Fitting an antibody to a charged helix on PrtN

Charged side chains are awkward to bind: covering them strips away water, which a partner must replace with polar contacts or pay for with close packing. This site on the Acinetobacter pyocin activator protein PrtN posed that problem, with acidic and basic residues sharing a helix beside a partly nonpolar loop. All structures and binding outcomes here were computed, not measured.

The target sequence: MNHLNTIDYLFLQFRSIHIKLEDIRTVYYSHLCPEKMKEKARQQQLPFTCFRIDEGSQKGHFFVEIHELARAIDEIYLKNHQSFKSAVQKSTKPKE

The starting antibody Fv: VH: EVKLVESGGGLVQPGGSLRLSCATSGFFLKYYDMAWVRQPPGKALEWLAFIRDDYYGGTTDYSASVKGRFTISRDNSQSILYLQMNTLRAEDSATYYCARVHTRNDALDYWGQGTLVTVSA VL: QVLMTQTPLSLPVSLGDQASISCRSSQSLLSSNGNTYLEWYLQKPGQSPKLLIYKASNRASGVPDRFSGSGSGTDFTLKISRVEAEDLGVYYCFQSLQMPHTFGGGTKLEIK

A model of the two together, with the target as the first chain:
């Protein structure tokens, strides 16, 4: 049995190596409307690089390369895991 | 937090070899291009070597001063970057830094503390 | 190879002064993608270098807004609007457009 990594799971989810930003929004950023998500992409406020294949179009879809998305997801988990461990250690220590 | 820690420096004779290690934590090494930079005592920084993320081909590049003598490599599963230094010369004496290349802006965004290499007869 | 020339070599200042450091490349650092691959690093005494500016004019995270980068093509400037004691050290420009990547020779910012 092969072990699937994050890129493999994202490919099974999105079936592309260049993933539309709207598809990412519906899965991971469903609290944002499409226009807000595109605004974050234009302002470089997302944890991954967004690009347009049609560079001259303001209405072209944004895309994210699957490897970049995998990196962002894995790093978000790593950061939160480290914060969780720190909080548990503080809450289990005697107060003085 | 992102950490880079170099080790393996020391005293070596001309013509000798050393392997430097850069232990990484707080990020997944497999997603990053990486570089080595050195600084002779009291002198300017010198870029030495670069290794591309394996997903993008894993290619390497070197400064002319070390090409053919130094080899950059990595073990992504162990989160360690390496610099193999062969045929060492007195002018290779320096502090050696590893650095991470930011995936979106290509800058060297995190550096280790450095490890000292001294080449003397 | 792209040569990077920094001036001045040493820049004595009083705290609160404006400082300006120049970097010139032997070739344009403008990519066909519209980005300029010029960076500034600060190395404080006894420390490793730290990124200040990327793509000529963008401040790295946590860098105070008194630092600004400007320039285009082959001529670049780093300005510090009001020098503080924590700003002292050696500043390096760096080009990341062409392999091999290259640093400038450094500019030491020091107190008069």
């Amino acid at each position: 049995m092969n072990h699937l990594n994050t890129i493999d799971y994202l490919f099974l989810q999105f079936r592309s190596i260049h993933i539309k930003l709207e598809d990412i929004r519906t899965v991971y950023y469903s609290h944002l409307c499409p226009e807000k998500m595109k605004e974050k992409a234009r302002q470089q406020q997302l944890p991954f690089t967004c690009f347009r294949i049609d560079e001259g179009s303001q209405k072209g879809h944004f895309f994210v390369e699957i490897h970049e998305l995998a990196r962002a997801i894995d790093e978000i988990y790593l950061k939160n895991h480290q914060s969780f461990k720190s909080a548990v250690q503080k809450s289990t220590k005697p107060k003085e | 937090e992102v950490k880079l820690v170099e080790s393996g420096g020391g005293l070596v004779q001309p013509g000798g070899s050393l392997r430097l290690s850069c232990a990484t934590s707080g990020f997944f090494l497999k997603y990053y291009d990486m570089a080595w930079v050195r600084q002779p005592p009291g002198k300017a920084l010198e870029w030495l070597a670069f290794i591309r993320d394996d997903y993008y081909g894993g290619t390497t590049d070197y400064s002319a001063s070390v090409k053919g003598r130094f080899t950059i490599s990595r073990d992504n599963s162990q989160s360690i970057l390496y610099l193999q230094m062969n045929t060492l010369r007195a002018e290779d004496s320096a502090t050696y830094y590893c650095a991470r290349v930011h995936t979106r802006n290509d800058a060297l965004d995190y550096w280790g503390q450095g490890t000292l290499v001294t080449v003397s007869a | 190879q792209v040569l990077m020339t920094q001036t001045p070599l040493s820049l004595p200042v009083s705290l609160g002064d404006q400082a300006s450091i120049s970097c010139r490349s032997s070739q344009s650092l403008l990519s066909s993608n519209g980005n300029t691959y010029l960076e500034w690093y600060l190395q404080k005494p006894g420390q490793s270098p730290k990124l200040l500016i990327y793509k000529a004019s963008n401040r790295a995270s946590g860098v105070p807004d008194r630092f600004s980068g400007s320039g285009s093509g082959t001529d670049f400037t780093l300005k510090i609007s009001r020098v503080e004691a924590e700003d002292l050290g050696v500043y390096y420009c760096f080009q990341s457009l062409q392999m091999p990547h290259t640093f400038g020779g450094g500019t030491k910012l020091e107190i008069k």

Numbering is sequential along each chain. Antibody residues are marked VH or VL, and all others belong to PrtN. Each step was compared with the current lead, initially the starting Fv.

Step 1. VH F28I in CDR-H1 and Y56K in CDR-H2 ranked better and became the current lead. VH Ile28 kept the phenylalanine's packing on Asp74 and Glu75, gave up Leu78, and gained a backbone hydrogen bond to Glu75. VH Lys56 found no steady partner to replace the tyrosine's bond to Glu65, and His67 lost contact with VH Tyr31 and Asp53. The new bond may have helped, but neither substitution was tested alone.

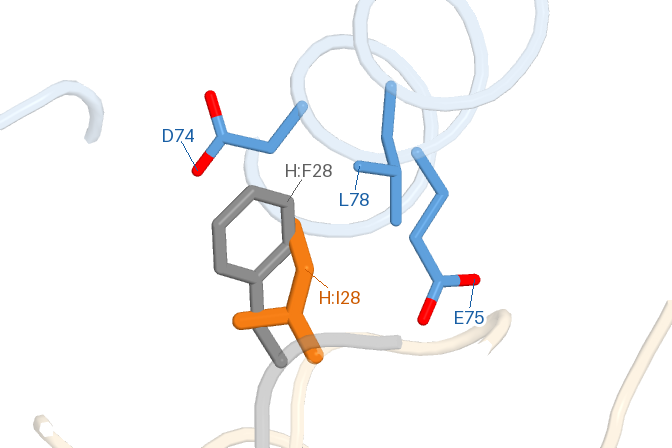
VH F28I beside Asp74, Glu75 and Leu78, with the old side chain gray, the new one orange and target residues blue. In every panel, a dashed line is a polar contact in that particular model; the text counts only contacts that most of the models share.

Step 2. VH F27L and Y31P in CDR-H1, with Y55L in CDR-H2, ranked far worse. No reliable binding pose emerged. VH Phe27 had only grazed the target, whereas VH Tyr55 had rested on Ile7 and His67. VH Tyr31 had lain against Ala70, Arg71 and Asp74 while hydrogen-bonding to Asp74, something proline's side chain cannot do.

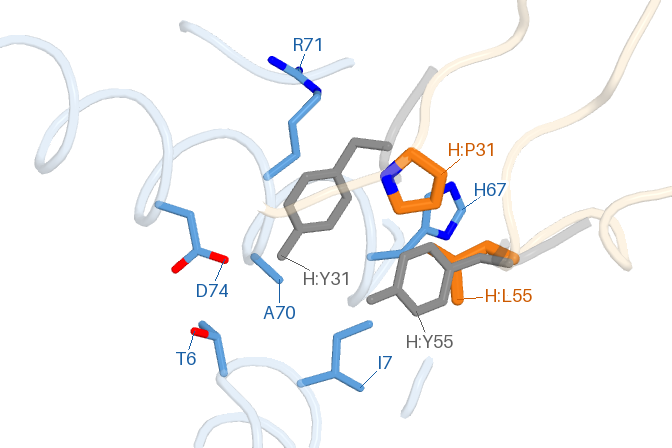
VH Y31P and Y55L, overlaid on the earlier pose, near Ile7, His67, Arg71 and Asp74.

Step 3. On its own, VH Y31Q ranked far worse. The model could no longer place the antibody with confidence. Glutamine can donate hydrogen bonds, so polarity alone was evidently insufficient. Tyrosine probably suited this spot by combining a polar tip with a flat ring against Ala70 and Arg71.

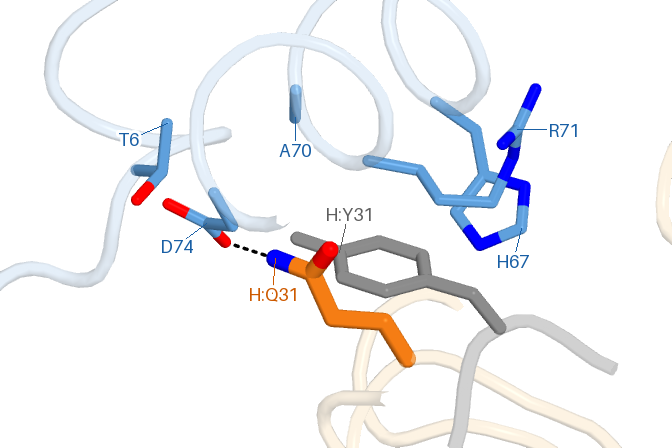
VH Y31Q near Ala70, Arg71 and Asp74.

Step 4. Combining VH G26T and Y31V with T103I in CDR-H3 gave a design that ranked far worse. Its pose was uncertain. VH Gly26 had merely brushed Leu78, and VH Thr103 had leaned on Arg71. Losing VH Tyr31 could explain the result by itself, leaving the other substitutions hard to judge.

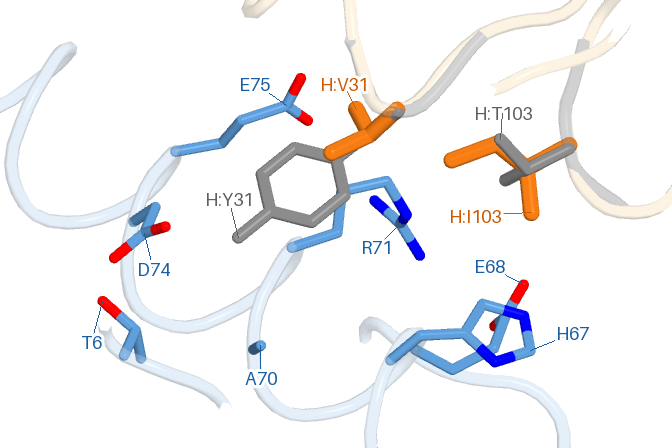
VH Y31V and T103I, overlaid on the earlier pose, around Ala70, Arg71 and Asp74.

Step 5. VH I28E, paired with R104F in CDR-H3, ranked far worse. No dependable pose remained. VH Arg104 had hydrogen-bonded to the loop backbone at Gln44 and Leu46 and packed against Gln44 and Phe48. A phenyl ring cannot supply those bonds, and VH Glu28 would bring negative charge toward Asp74 and Glu75. Either could have been responsible.

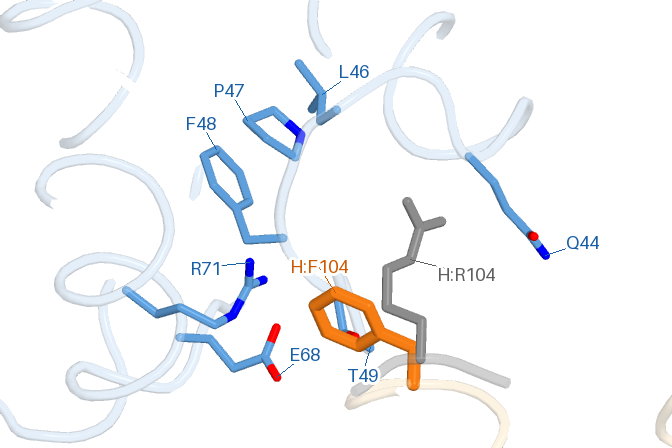
VH R104F, overlaid on the earlier pose, beside Gln44, Leu46 and Phe48.

Step 6. With VH Y31L, Y32L and Y55I, the design ranked far worse. The complex could not be modelled reliably. VH Tyr32, in CDR-H1, had packed against Arg71 and Glu75 and hydrogen-bonded to Glu75. The aliphatic replacements stayed hydrophobic but lacked the rings and hydroxyls that seemed to suit this charged helix.

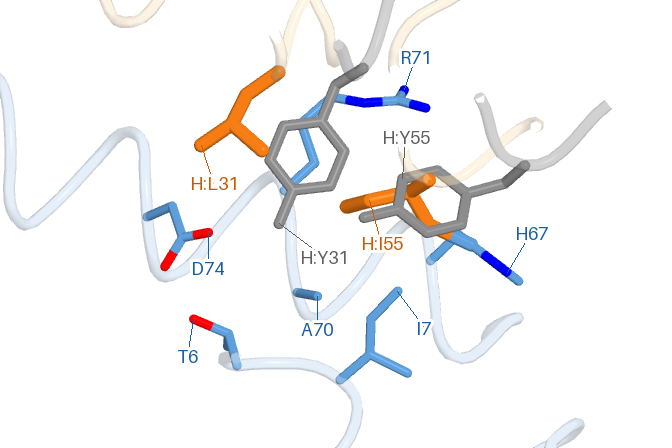
VH Y31L and Y55I near Ile7, His67, Arg71 and Asp74.

Step 7. VH F27R, Y31R and Y32F together ranked far worse. The docking was left unresolved. VH Arg31 might have paired with Asp74, but would also have sat near the positive Arg71. VH Phe32 kept a ring without the hydroxyl needed to bond with Glu75.

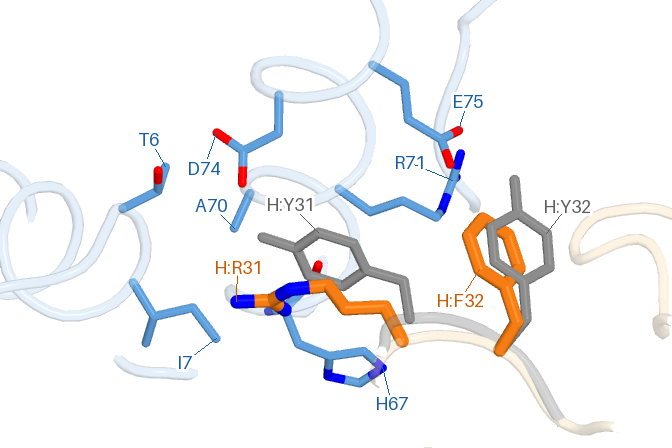
VH Y31R and Y32F, overlaid on the earlier pose, by Arg71, Asp74 and Glu75.

Step 8. The variant carrying VH Y31D, Y55H and T103Y ranked far worse. It lacked a trustworthy pose. Aspartate at VH position 31 offered little packing surface and might have repelled Asp74, obscuring any effect of the new rings near His67 and Arg71.

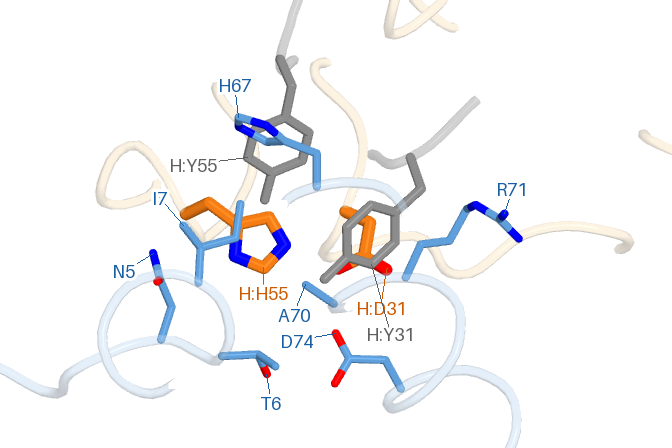
VH Y31D and Y55H near Ile7, His67, Arg71 and Asp74.

Step 9. VH I28F, with R104K and N105D in CDR-H3, ranked worse. The restored VH Phe28 regained Leu78 but lost Glu75, including the backbone bond. VH Lys104 held the Leu46 backbone and Phe48 but let go of Gln44, perhaps because an amine spans less than arginine's guanidinium. VH position 105 made no lasting contact before or after, and a new bond from VH Tyr55 to Glu65 apparently did not compensate.

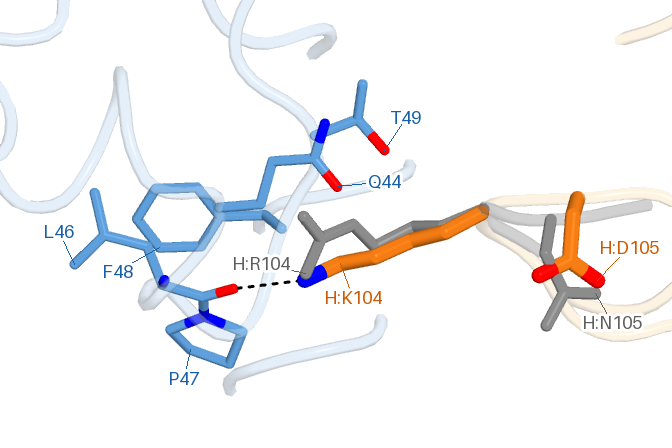
VH R104K and N105D beside Gln44, Leu46 and Phe48.

Step 10. Introducing VH I28L, Y31W and Y55W produced a variant that ranked worse. Its placement on PrtN was doubtful. Tryptophan preserved aromatic character, but its bulk and differently placed donor may have fitted the tyrosine sites poorly. Leucine's effect beside Asp74 and Glu75 could not be separated out.

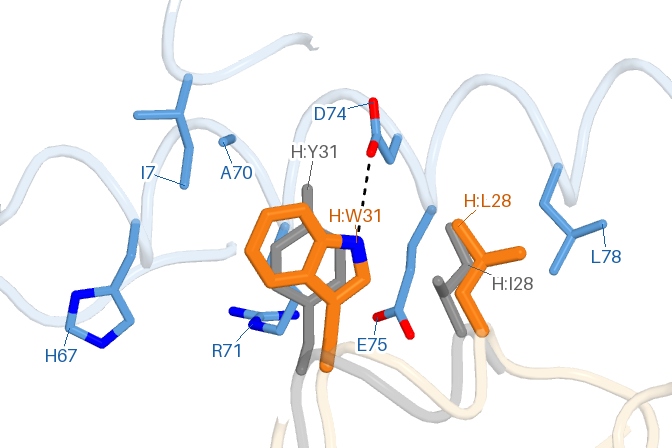
VH Y31W and I28L along Ala70, Arg71, Asp74, Glu75 and Leu78.

Step 11. VH I28E plus Y31E ranked far worse. No credible pose was found. Both positions had contacted Asp74, and VH Ile28 also Glu75, so charge repulsion plausibly compounded the loss of the tyrosine.

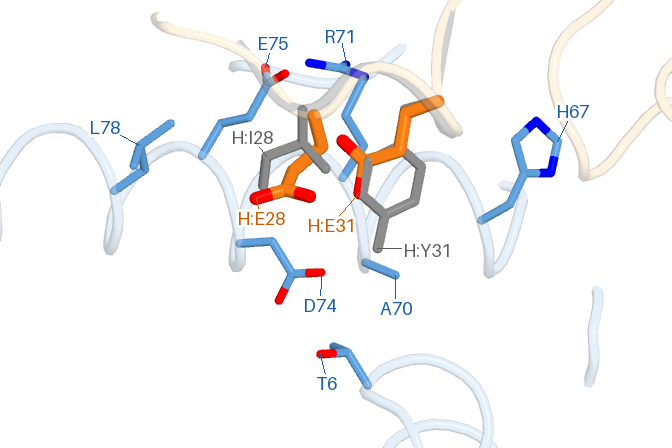
VH Y31E and I28E, overlaid on the earlier pose, near Arg71, Asp74 and Glu75.

Step 12. VH D53L, in CDR-H2, ranked better and took over as the current lead. The aspartate had lacked a steady partner since step 1, whereas leucine packed against His67. VH Tyr55 also reached Ile66, and VH Lys56 touched His67. Trading an unpaired charge for nonpolar surface likely let this loop settle against the histidine ring.

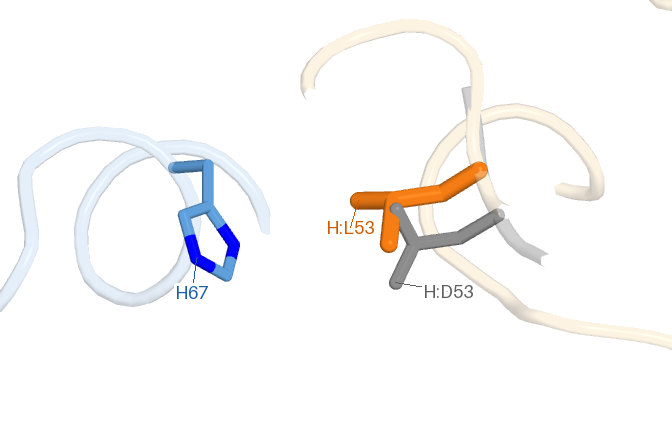
VH D53L next to His67.

Step 13. The pair VH Y32I and R104Q ranked worse. VH Ile32 only skimmed Arg71 and Glu75, without tyrosine's hydrogen bond. VH Ile28 gained Leu78 but lost its bond to Glu75, and VH Lys56 left His67. VH Gln104 retained the Leu46 backbone bond and Phe48 packing and added a bond to the Phe48 backbone, so the looser hold on the helix was the likelier cause.

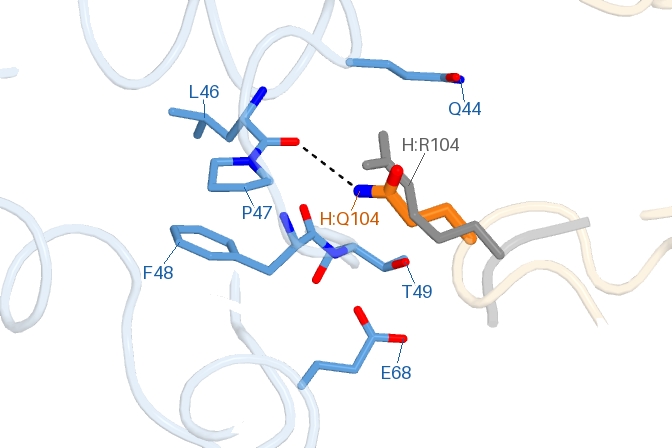
VH R104Q beside Leu46, Pro47 and Phe48.

Step 14. VH D54E and G58S in CDR-H2, together with T103F, ranked better and were carried forward. VH Phe103 kept threonine's contact with Arg71 and extended to Pro47, both good partners for an aromatic ring. VH Ile28 picked up Leu78, while VH Lys56 slipped off His67. VH positions 54 and 58 had no steady contacts before or after, which suggests, without proving, that the phenylalanine drove the gain.

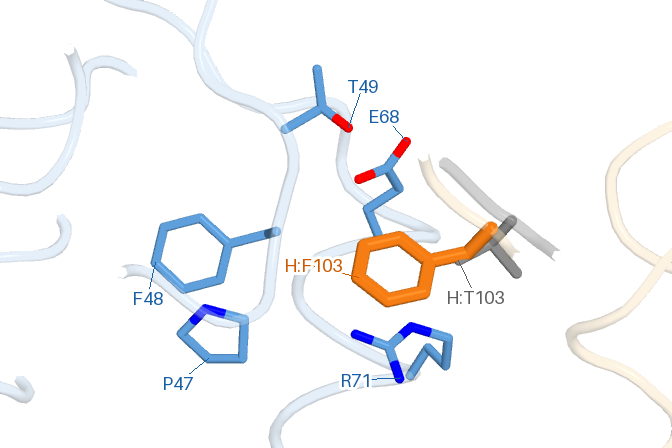
VH T103F with Pro47 and Arg71.

Step 15. VH Y31F with F103K ranked far worse. The pose became unreliable. VH Phe31 lacked the hydroxyl for bonding to Asp74, while VH Lys103 replaced the ring against Pro47 and Arg71 with a positive charge that Arg71 could repel. Their effects could not be disentangled.

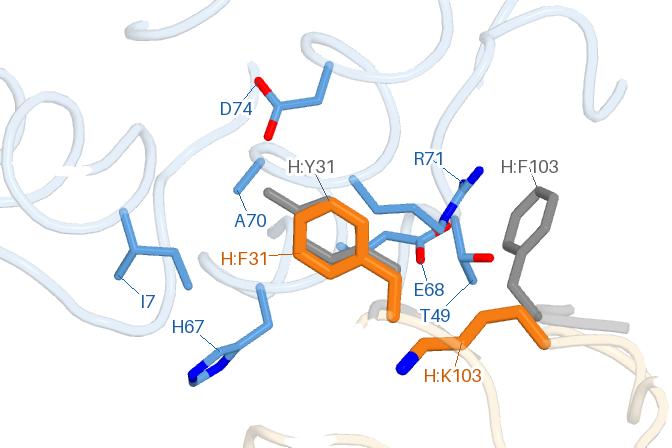
VH Y31F and F103K around Ala70, Arg71 and Asp74.

The step 14 design was the best overall and ranked far better than the start, with a confidently predicted interface. It carried VH F28I, D53L, D54E, Y56K, G58S and T103F, with VL unchanged.

The final sequences: VH: EVKLVESGGGLVQPGGSLRLSCATSGFILKYYDMAWVRQPPGKALEWLAFIRLEYKGSTTDYSASVKGRFTISRDNSQSILYLQMNTLRAEDSATYYCARVHFRNDALDYWGQGTLVTVSA VL: QVLMTQTPLSLPVSLGDQASISCRSSQSLLSSNGNTYLEWYLQKPGQSPKLLIYKASNRASGVPDRFSGSGSGTDFTLKISRVEAEDLGVYYCFQSLQMPHTFGGGTKLEIK

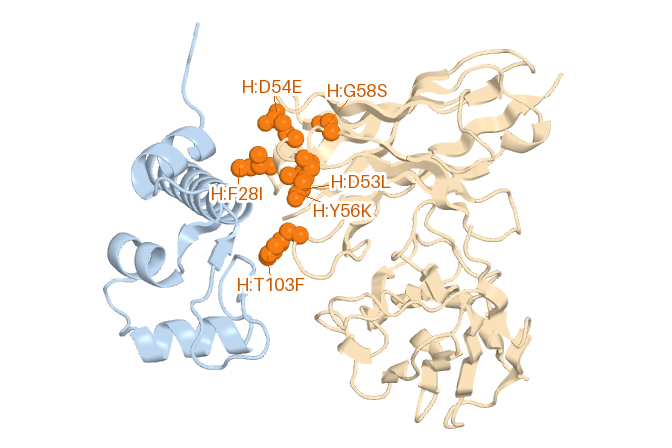
The final complex, with PrtN pale blue, the antibody pale orange and side chains that differ from the start as orange spheres.

The predictions favor a VH surface that covers PrtN's charged helix with rings and well-placed hydrogen bonds. Tyrosine at VH 31, against Ala70, Arg71 and Asp74, had the strongest support: every variant replacing it lost a reliable pose, although only glutamine was tested alone. Leucine at VH 53, against His67, was the other preference isolated by a single substitution.

Less directly, the models favor isoleucine at VH 28 along Asp74, Glu75 and Leu78, tyrosine at VH 32 bonding to Glu75, tyrosine at VH 55 against Ile7, Ile66 and His67, and phenylalanine at VH 103 bridging Pro47 and Arg71. VH 104 appears to need a hydrogen-bond donor for the backbone around Leu46, with arginine the best supported. The predictions argue against giving up the interface tyrosines, placing acids near Asp74 and Glu75, or adding positive charge beside Arg71.